The starting design is an antibody Fv modelled against a DUF910 family protein from Bacillales, where it sits across a largely helical surface. All structures and effects described here come from computation, and none has been measured in an experiment.

Target sequence: MINFYDLQQFLKSFGIIIYMKDRKHTLSMVEYEVRELRRLELISKEDFIRAIAIIKHEVNHELSKG

Starting design: VH: QVQLVQSGAEVKKPGASVKVSCKASGYTFLNYLMHWVRQAPGQGLEWMGRILPVRGIIKYAPRLQDRVTMTRDTSTSTVYMELSSLRSEDTAVYYCAREDLLGTALYWGQGTTVTVSS VL: DVVMTQSPLSLPVTLGQPASISCKSSQSLLSEDGDTYLHWFQQRPGQSPRRLIYKVSNRDSGVPDRFSGSGSGTDFTLKISRVEAEDVGVYYCMQGVQALLTFGQGTRLEIK

Computed backbone of the complex, before any changes:
Amino acid sequence: MINFYDLQQFLKSFGIIIYMKDRKHTLSMVEYEVRELRRLELISKEDFIRAIAIIKHEVNHELSKG
Amino acid sequence: QVQLVQSGAEVKKPGASVKVSCKASGYTFLNYLMHWVRQAPGQGLEWMGRILPVRGIIKYAPRLQDRVTMTRDTSTSTVYMELSSLRSEDTAVYYCAREDLLGTALYWGQGTTVTVSS
Amino acid sequence: DVVMTQSPLSLPVTLGQPASISCKSSQSLLSEDGDTYLHWFQQRPGQSPRRLIYKVSNRDSGVPDRFSGSGSGTDFTLKISRVEAEDVGVYYCMQGVQALLTFGQGTRLEIK
């Protein structure tokens, strides 16, 4: 899992498909779902760390779009 | 809406195994955690474990992990709970219960009475 | 394991009067996501349990507004403002803050 597309495919393998009006809402909901999967022990700590890193990178990218 | 239909009552001898089924309908089977909870006569609720059918990911209650096996059949939208090495204290009503990954909704099956007697 | 302790275990109540059930957890039920994973279930005689309240205070669909939940951290309360005959049964709290779920012992509510 390297990029946001990989993360979306990873979530889809759990039946989680996120459609939002804008990218900020999308990233917020993606983080929520990733944290839920970790809380329920449905993903490994390693996959959680990778997913959170991807999300934070995407959030920083969105903030730079001034 | 969501329906969970369980297999019928079972009578078993000590040392035997029992396998209870829970068939889901009315919504997507794969996207929901399926829990198993039992209740001995006159007793409270005991969580046994859960499975996520889409990935086959399982967590068992530590007290039961050596004797319980949970499986699923995605083609029939059915989960199974098998309890081995039965004892009289395993006499209980066994429930399946569905929880949504995105929420905390929990829908319960009708229960399956398992009686363990010599 | 998160231990859930209910009190009282037996609750005789006069019809039309309020009832209150306490549930205490051995550790905080507040998650990093900001939600508190404490739920209440009702089991009427001869029936499967049903969820009444999820995440402390949210009533499930079809649950009368005489049922309310409150609390935070490790201390929680289920209240019935006016007990009706149909409220007879056993009430359970349950924590879902982690993958391993645990229930309280149950509180048996009866009309006196």

Binder residues are marked VH or VL and numbered sequentially along each chain, and unmarked residues belong to the target. CDR-H2 covers Ser13, Phe14 and the stretch from Leu40 to Leu42, while CDR-L1 and CDR-L3 meet the region from Glu36 to Glu41. Each step mutates the incumbent, the best design so far, and is compared with it. Mutations carry forward only when the variant ranks higher.

Step 1. VH Leu52 rests against Phe14 and Leu42. What does VH L52M do?

Prediction: The variant ranks lower. It cannot be placed reliably on the target, so its contacts are unknown. Leucine may fit this hydrophobic patch better than the longer, more flexible methionine.

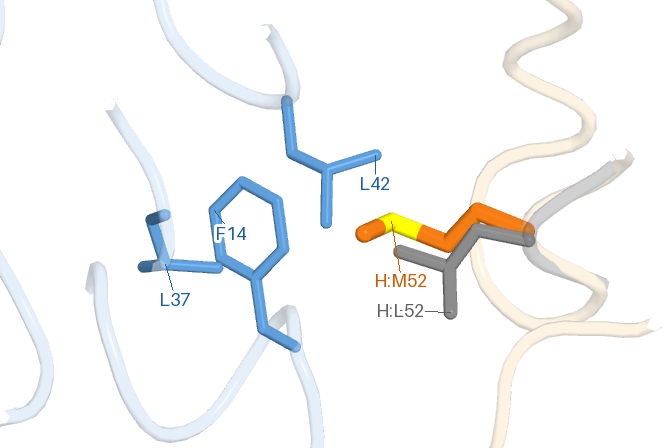
VH L52M is overlaid on the earlier pose, with the old side chain gray, the new one orange, and target Phe14, Leu37 and Leu42 blue. The close-ups each come from a single predicted structure, whose polar contacts are dashed; a bond that most other predictions lack is treated as absent in the text.

Step 2. VL Lys55 grazes Tyr32, and VL Val97 just reaches Arg39. How does VL K55R with VL V97G fare?

Prediction: Predicted binding is much weaker, and no dependable pose emerges. Glycine might loosen CDR-L3, or arginine might crowd Tyr32, but the two effects cannot be separated.

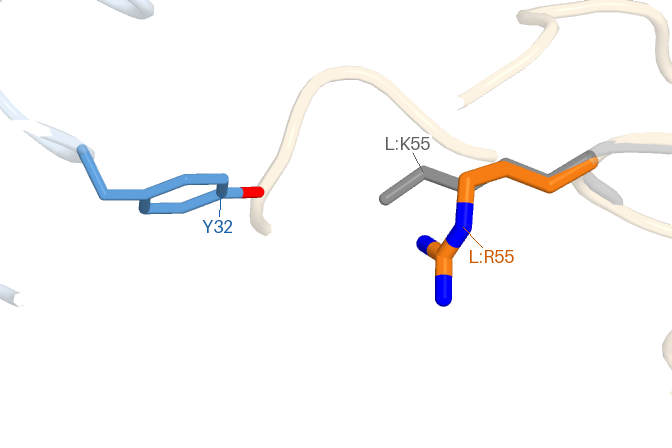
VL K55R is superimposed on the earlier pose beside target Tyr32.

Step 3. VH Arg55 hydrogen-bonds to Ser13 and leans on Phe14. What follows from VH R55K?

Prediction: This design ranks higher and becomes the incumbent. Lysine keeps the charge, the hydrogen bond and the Phe14 contact, and also packs against Ser13. Its slimmer tip probably settles more easily there.

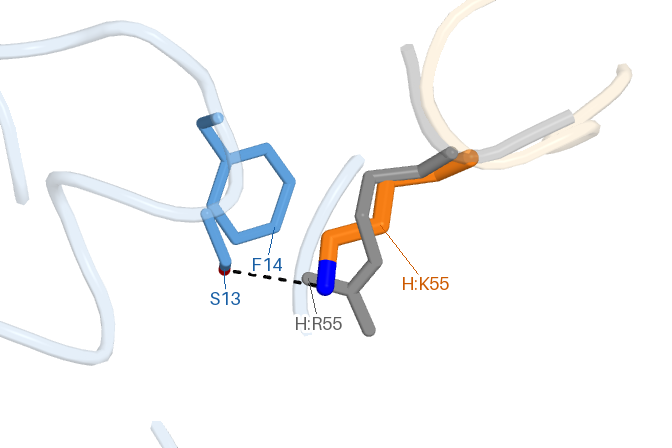
VH R55K is shown with target Ser13 and Phe14.

Step 4. VH Asn31 lies against Gly15. Where does VH N31Y rank?

Prediction: It ranks lower. The binder adopts a different pose, with the tyrosine against Met20, His25 and Met29 and a backbone hydrogen bond to Ser28. These contacts apparently belong to a less favorable arrangement overall.

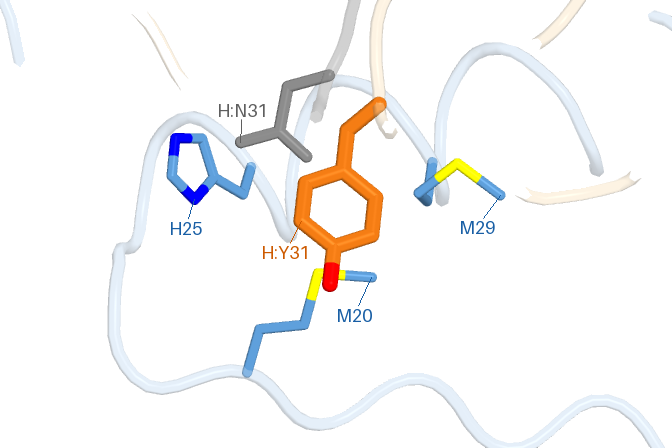
VH N31Y appears with target Met20, His25 and Met29, the old binder laid onto the new pose.

Step 5. VH Leu33 touches Leu42, while VL Tyr37 hydrogen-bonds to Glu36 and lies against Arg39. What comes of VH L33V plus VL Y37E?

Prediction: The pair ranks far lower and yields no trustworthy pose. A glutamate near Glu36 would plausibly be repelled, though the shorter valine may also cost some packing.

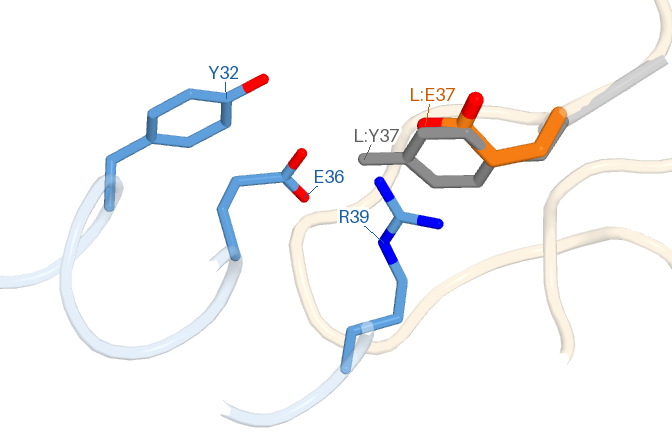
VL Y37E is overlaid on the earlier pose with target Tyr32, Glu36 and Arg39.

Step 6. In CDR-H3, neither VH Glu99 nor VH Ala105 touches the target consistently. What is the effect of VH E99D with VH A105P?

Prediction: Modelled binding is stronger, and both mutations join the incumbent. Neither new residue makes a steady contact. VH Leu102 gains a backbone hydrogen bond to Arg39 but leaves Ile16, while VH Asn31 loses its packing on Gly15 and VH Leu33 on Leu42. The benefit seems indirect, perhaps through a reshaped or stiffer loop, and cannot be assigned to either mutation.

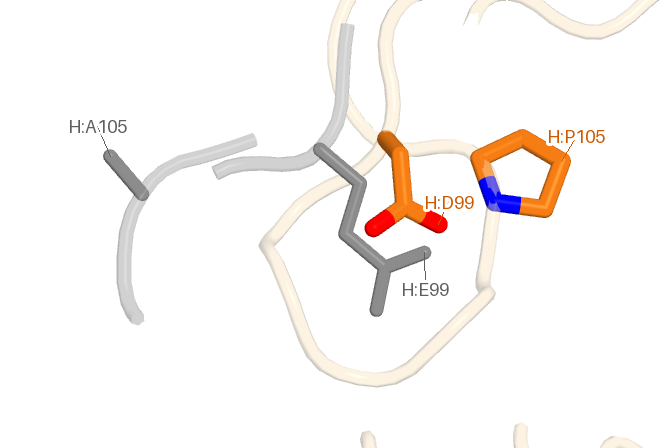
VH E99D and VH A105P are shown, with no target residue near enough to draw.

Step 7. VH Ile57 sits on Phe14 and Leu42, and VH Leu101 brushes Glu36. How do VH I57E and VH L101H perform together?

Prediction: They rank far lower, with no reliable placement. Burying a charge against two hydrophobic side chains is a likely penalty, although the histidine may contribute.

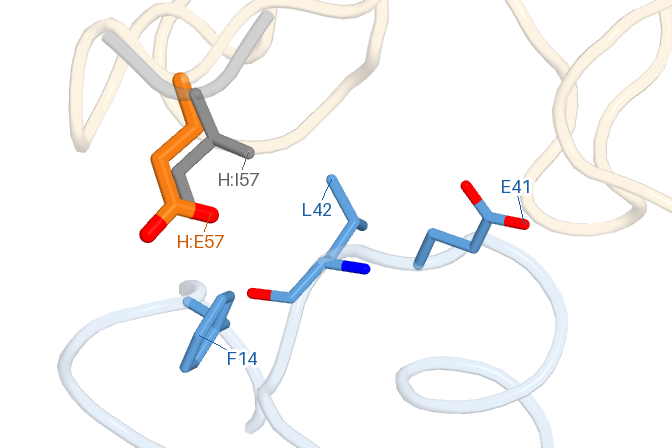
VH I57E is shown with target Phe14, Glu41 and Leu42.

Step 8. VH Leu102 bonds through its backbone to Arg39, and VL Ala99 nestles against Leu40 and Glu41. What happens with VH L102M and VL A99K?

Prediction: Expected binding is weaker. Methionine keeps the backbone bond, but lysine touches only Glu41. Arg39 loses its hydrogen bond to the VL Gly96 backbone and gains one to VL Tyr37, which suggests that CDR-L3 sits less snugly.

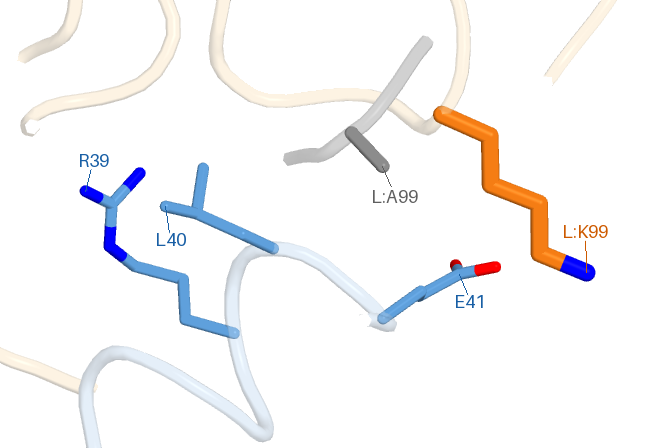
VL A99K is drawn beside target Arg39, Leu40 and Glu41.

Step 9. VH Ile57 contacts Phe14 and Leu42, while VL Val97 skims Arg39. Where do VH I57Y and VL V97W leave the design?

Prediction: It ranks far below the incumbent, and its pose is uncertain. Either aromatic ring could be too bulky for a site that held a compact, branched side chain.

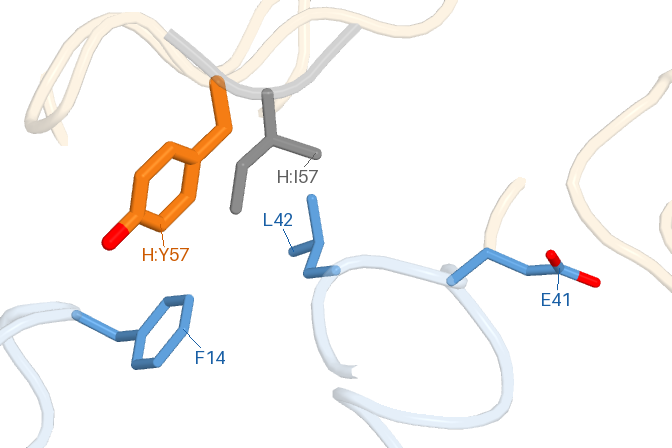
VH I57Y appears with target Phe14, Glu41 and Leu42.

Step 10. VH Leu52 still packs against Phe14 and Leu42. How does VH L52Q compare?

Prediction: Predicted binding weakens, even though glutamine reaches both residues and VH Leu33 regains Leu42. A polar amide is probably a poor partner for this nonpolar surface.

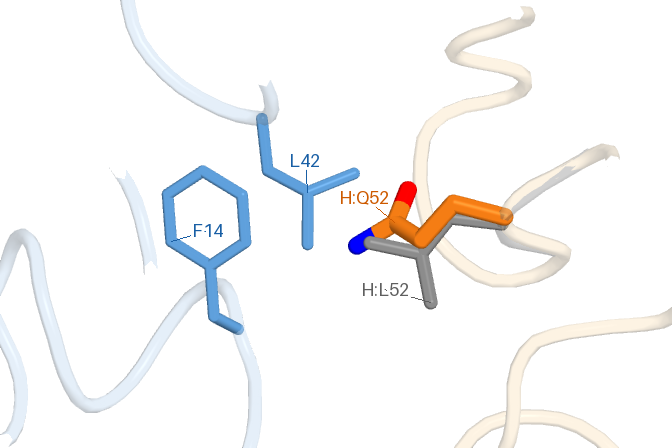
VH L52Q is shown against target Phe14 and Leu42.

Step 11. VH Asn31 now only grazes Phe14 and Gly15, and VL Asp33 lies near Glu36, another acid. What results from VH N31F with VL D33N?

Prediction: The variant ranks higher and takes over as incumbent. Phenylalanine packs against Phe14 and Gly15, while asparagine meets Tyr32 and hydrogen-bonds to Glu36. Added hydrophobic contact and relief of charge repulsion are both plausible causes, and neither is isolated.

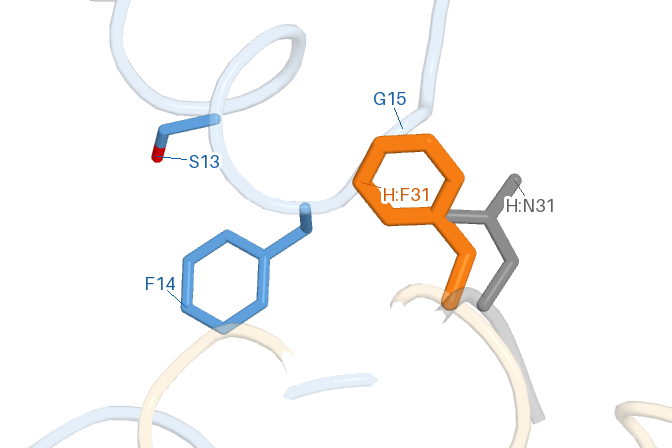
VH N31F is drawn with target Ser13, Phe14 and Gly15.

Step 12. VL Ala99 touches Leu40 and Glu41. What does VL A99K do alone?

Prediction: Computed binding is weaker. The lysine forms a salt bridge with Glu41 but gives up Leu40, and VH Lys59 loses its own bridge and packing with Glu41. The bridge from VL Glu32 to Arg35 also goes, although VL Val97 gains a backbone hydrogen bond to Arg39. The new charge seems to compete for a partner already taken.

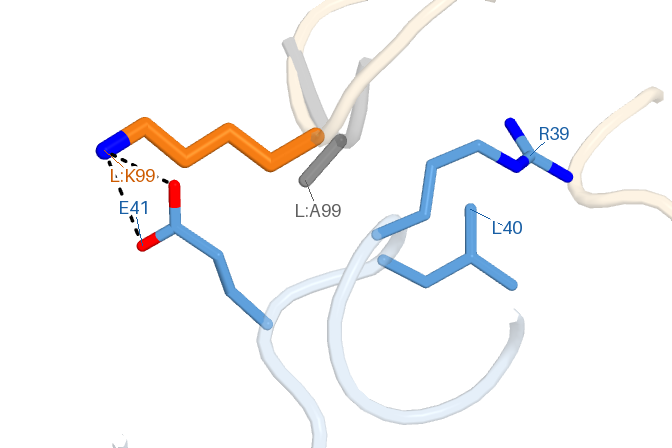
VL A99K is shown with target Arg39, Leu40 and Glu41.

Step 13. VL Tyr37 hydrogen-bonds to Glu36 and rests on Arg39. How does VL Y37Q rank?

Prediction: It ranks about level, so the incumbent stays. Glutamine keeps the Arg39 contact without the Glu36 bond, and VH Lys59 stops packing on Glu41. New hydrogen bonds from VL Asn33 to the Tyr32 backbone and from VL Asp35 to Tyr32 may compensate.

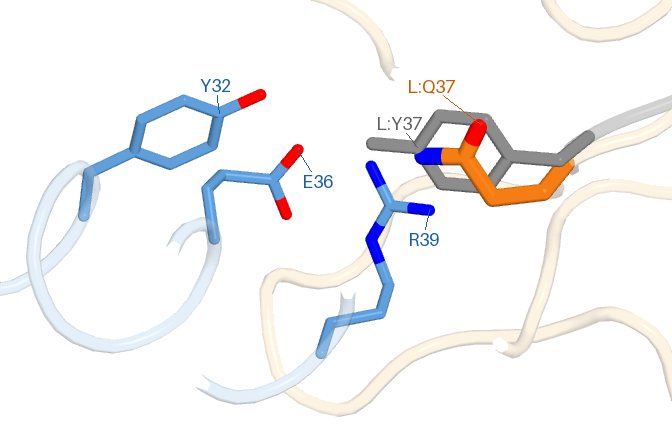
VL Y37Q appears among target Tyr32, Glu36 and Arg39.

Step 14. VH Arg50 hydrogen-bonds to the Leu40 backbone, and VH Leu52 spans Phe14 and Leu42. What do VH R50K and VH L52I bring?

Prediction: The design ranks lower. Lysine preserves the hydrogen bond, but isoleucine holds only Leu42. Losing Phe14 through the altered branching may explain the drop, though a cost from lysine is not excluded.

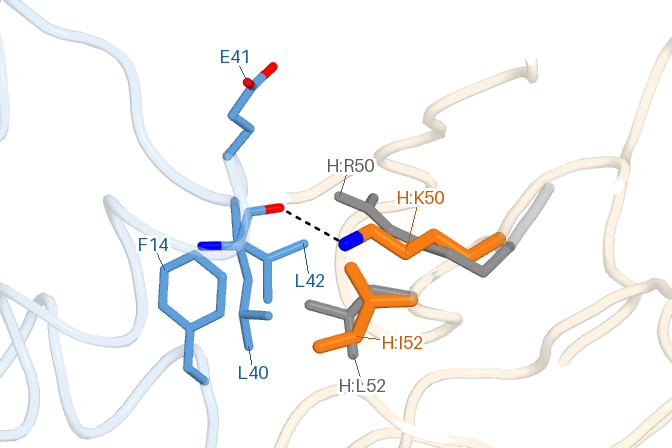
VH L52I and VH R50K are shown with target Phe14, Leu40, Glu41 and Leu42.

Step 15. VL Asn33 touches Tyr32 and hydrogen-bonds to Glu36. What is the result of VL N33V?

Prediction: Predicted binding is essentially unchanged, and asparagine is retained. Valine trades the hydrogen bond for packing against Arg35 as well as Tyr32. Being uncharged may matter more here than bonding to Glu36.

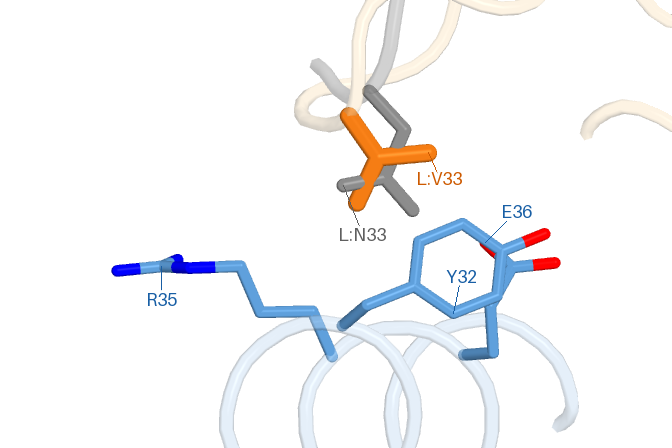
VL N33V is drawn with target Tyr32, Arg35 and Glu36.

Step 16. VH Gly103 scarcely reaches Leu40, and VL Ala99 lies against Leu40 and Glu41. How does VH G103W with VL A99Y fare?

Prediction: Modelled binding is much weaker. Tryptophan contacts Leu37, Leu40 and Leu42, tyrosine keeps alanine's partners, and VL Asp35 bonds to Tyr32. However, the VH Leu102 backbone bond to Arg39 disappears, so the added bulk may push CDR-H3 out of position.

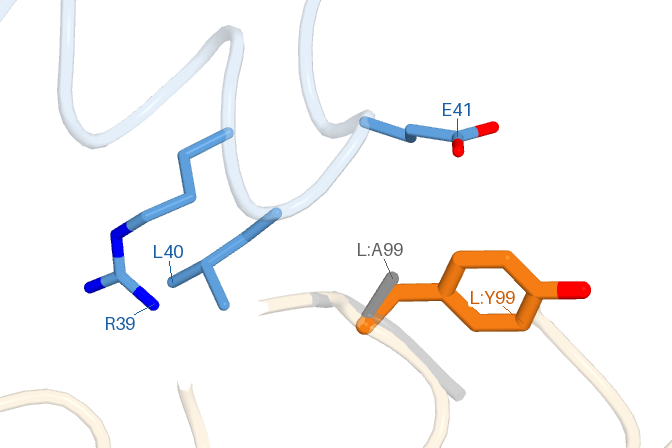
VL A99Y appears beside target Arg39, Leu40 and Glu41.

Step 17. VH Arg50 bonds to the Leu40 backbone, and the VL Gly96 backbone bonds to Arg39. What follows from VH R50E with VL G96N?

Prediction: The variant ranks far lower. The pose shifts, neither new residue holds a steady contact, and VL Asn33 leaves Tyr32. Glutamate cannot donate arginine's hydrogen bond, and asparagine may not fit where glycine does, so either could be responsible.

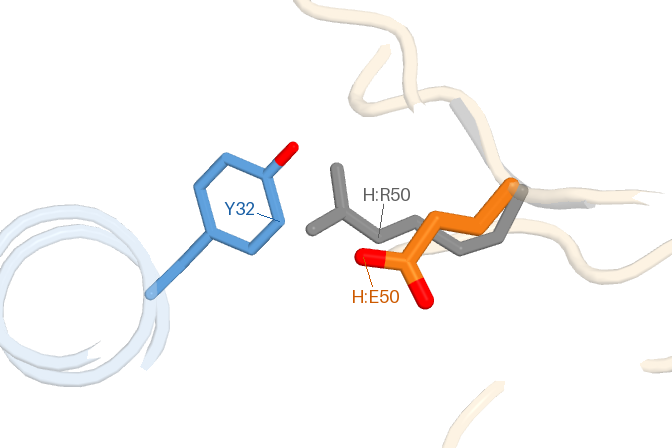
VH R50E is shown with target Tyr32, the old binder superimposed on the new pose.

Step 18. VH Gly103 brushes Leu40, while VL Tyr37 engages Glu36 and Arg39. Where does VH G103L with VL Y37N rank?

Prediction: It roughly ties with the incumbent, which stays. The new leucine makes no lasting contact, asparagine only grazes Arg39, and VH Lys59 loses its packing on Glu41. These losses may be offset as VH Leu102 gains Leu37 and Leu40, and VL Asn33 bonds to the Tyr32 backbone.

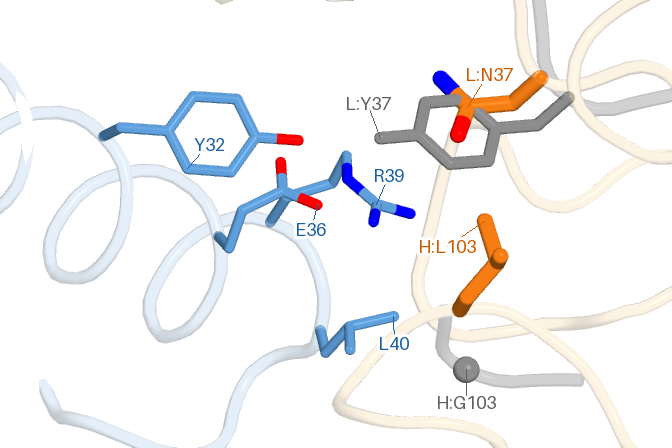
VL Y37N and VH G103L are drawn with target Tyr32, Glu36, Arg39 and Leu40.

The best design overall comes from step 11. It carries VH N31F, R55K, E99D and A105P together with VL D33N, ranks far higher than the start, and has a confidently predicted interface.

Final design: VH: QVQLVQSGAEVKKPGASVKVSCKASGYTFLFYLMHWVRQAPGQGLEWMGRILPVKGIIKYAPRLQDRVTMTRDTSTSTVYMELSSLRSEDTAVYYCARDDLLGTPLYWGQGTTVTVSS VL: DVVMTQSPLSLPVTLGQPASISCKSSQSLLSENGDTYLHWFQQRPGQSPRRLIYKVSNRDSGVPDRFSGSGSGTDFTLKISRVEAEDVGVYYCMQGVQALLTFGQGTRLEIK

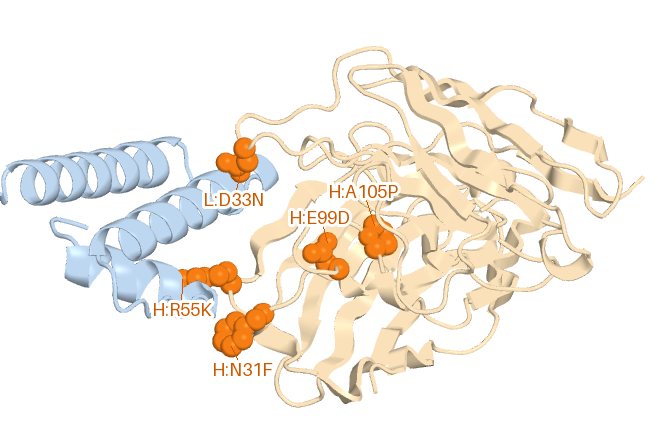
The whole final complex shows the target in pale blue and the binder in pale orange, with side chains that differ from the start as orange spheres.

Against this target, the predictions favor hydrophobic cover for Phe14 and Leu42, supplied by VH Leu52 and VH Ile57. VH Phe31 extends that cover toward Gly15, although tyrosine at that position ranks lower than asparagine. Around the patch, they favor VH Lys55 at Ser13, a hydrogen-bond donor at VH 50 for the Leu40 backbone, and salt bridges from VH Lys59 to Glu41 and VL Glu32 to Arg35.

Arg39 is held by the backbones of VH Leu102 and VL Gly96, so loop shape appears to matter, with VH Asp99 and VH Pro105 favored as a pair and a small alanine at VL 99. Near Glu36, neutral side chains suit VL 33 and VL 37, with some freedom in their identity.

The predictions argue against acids beside Glu36, polar groups on the hydrophobic patch, and a second lysine competing for Glu41. Large aromatics at VH 57, VH 103, VL 97 and VL 99 also look unfavorable, although that evidence comes only from paired mutations.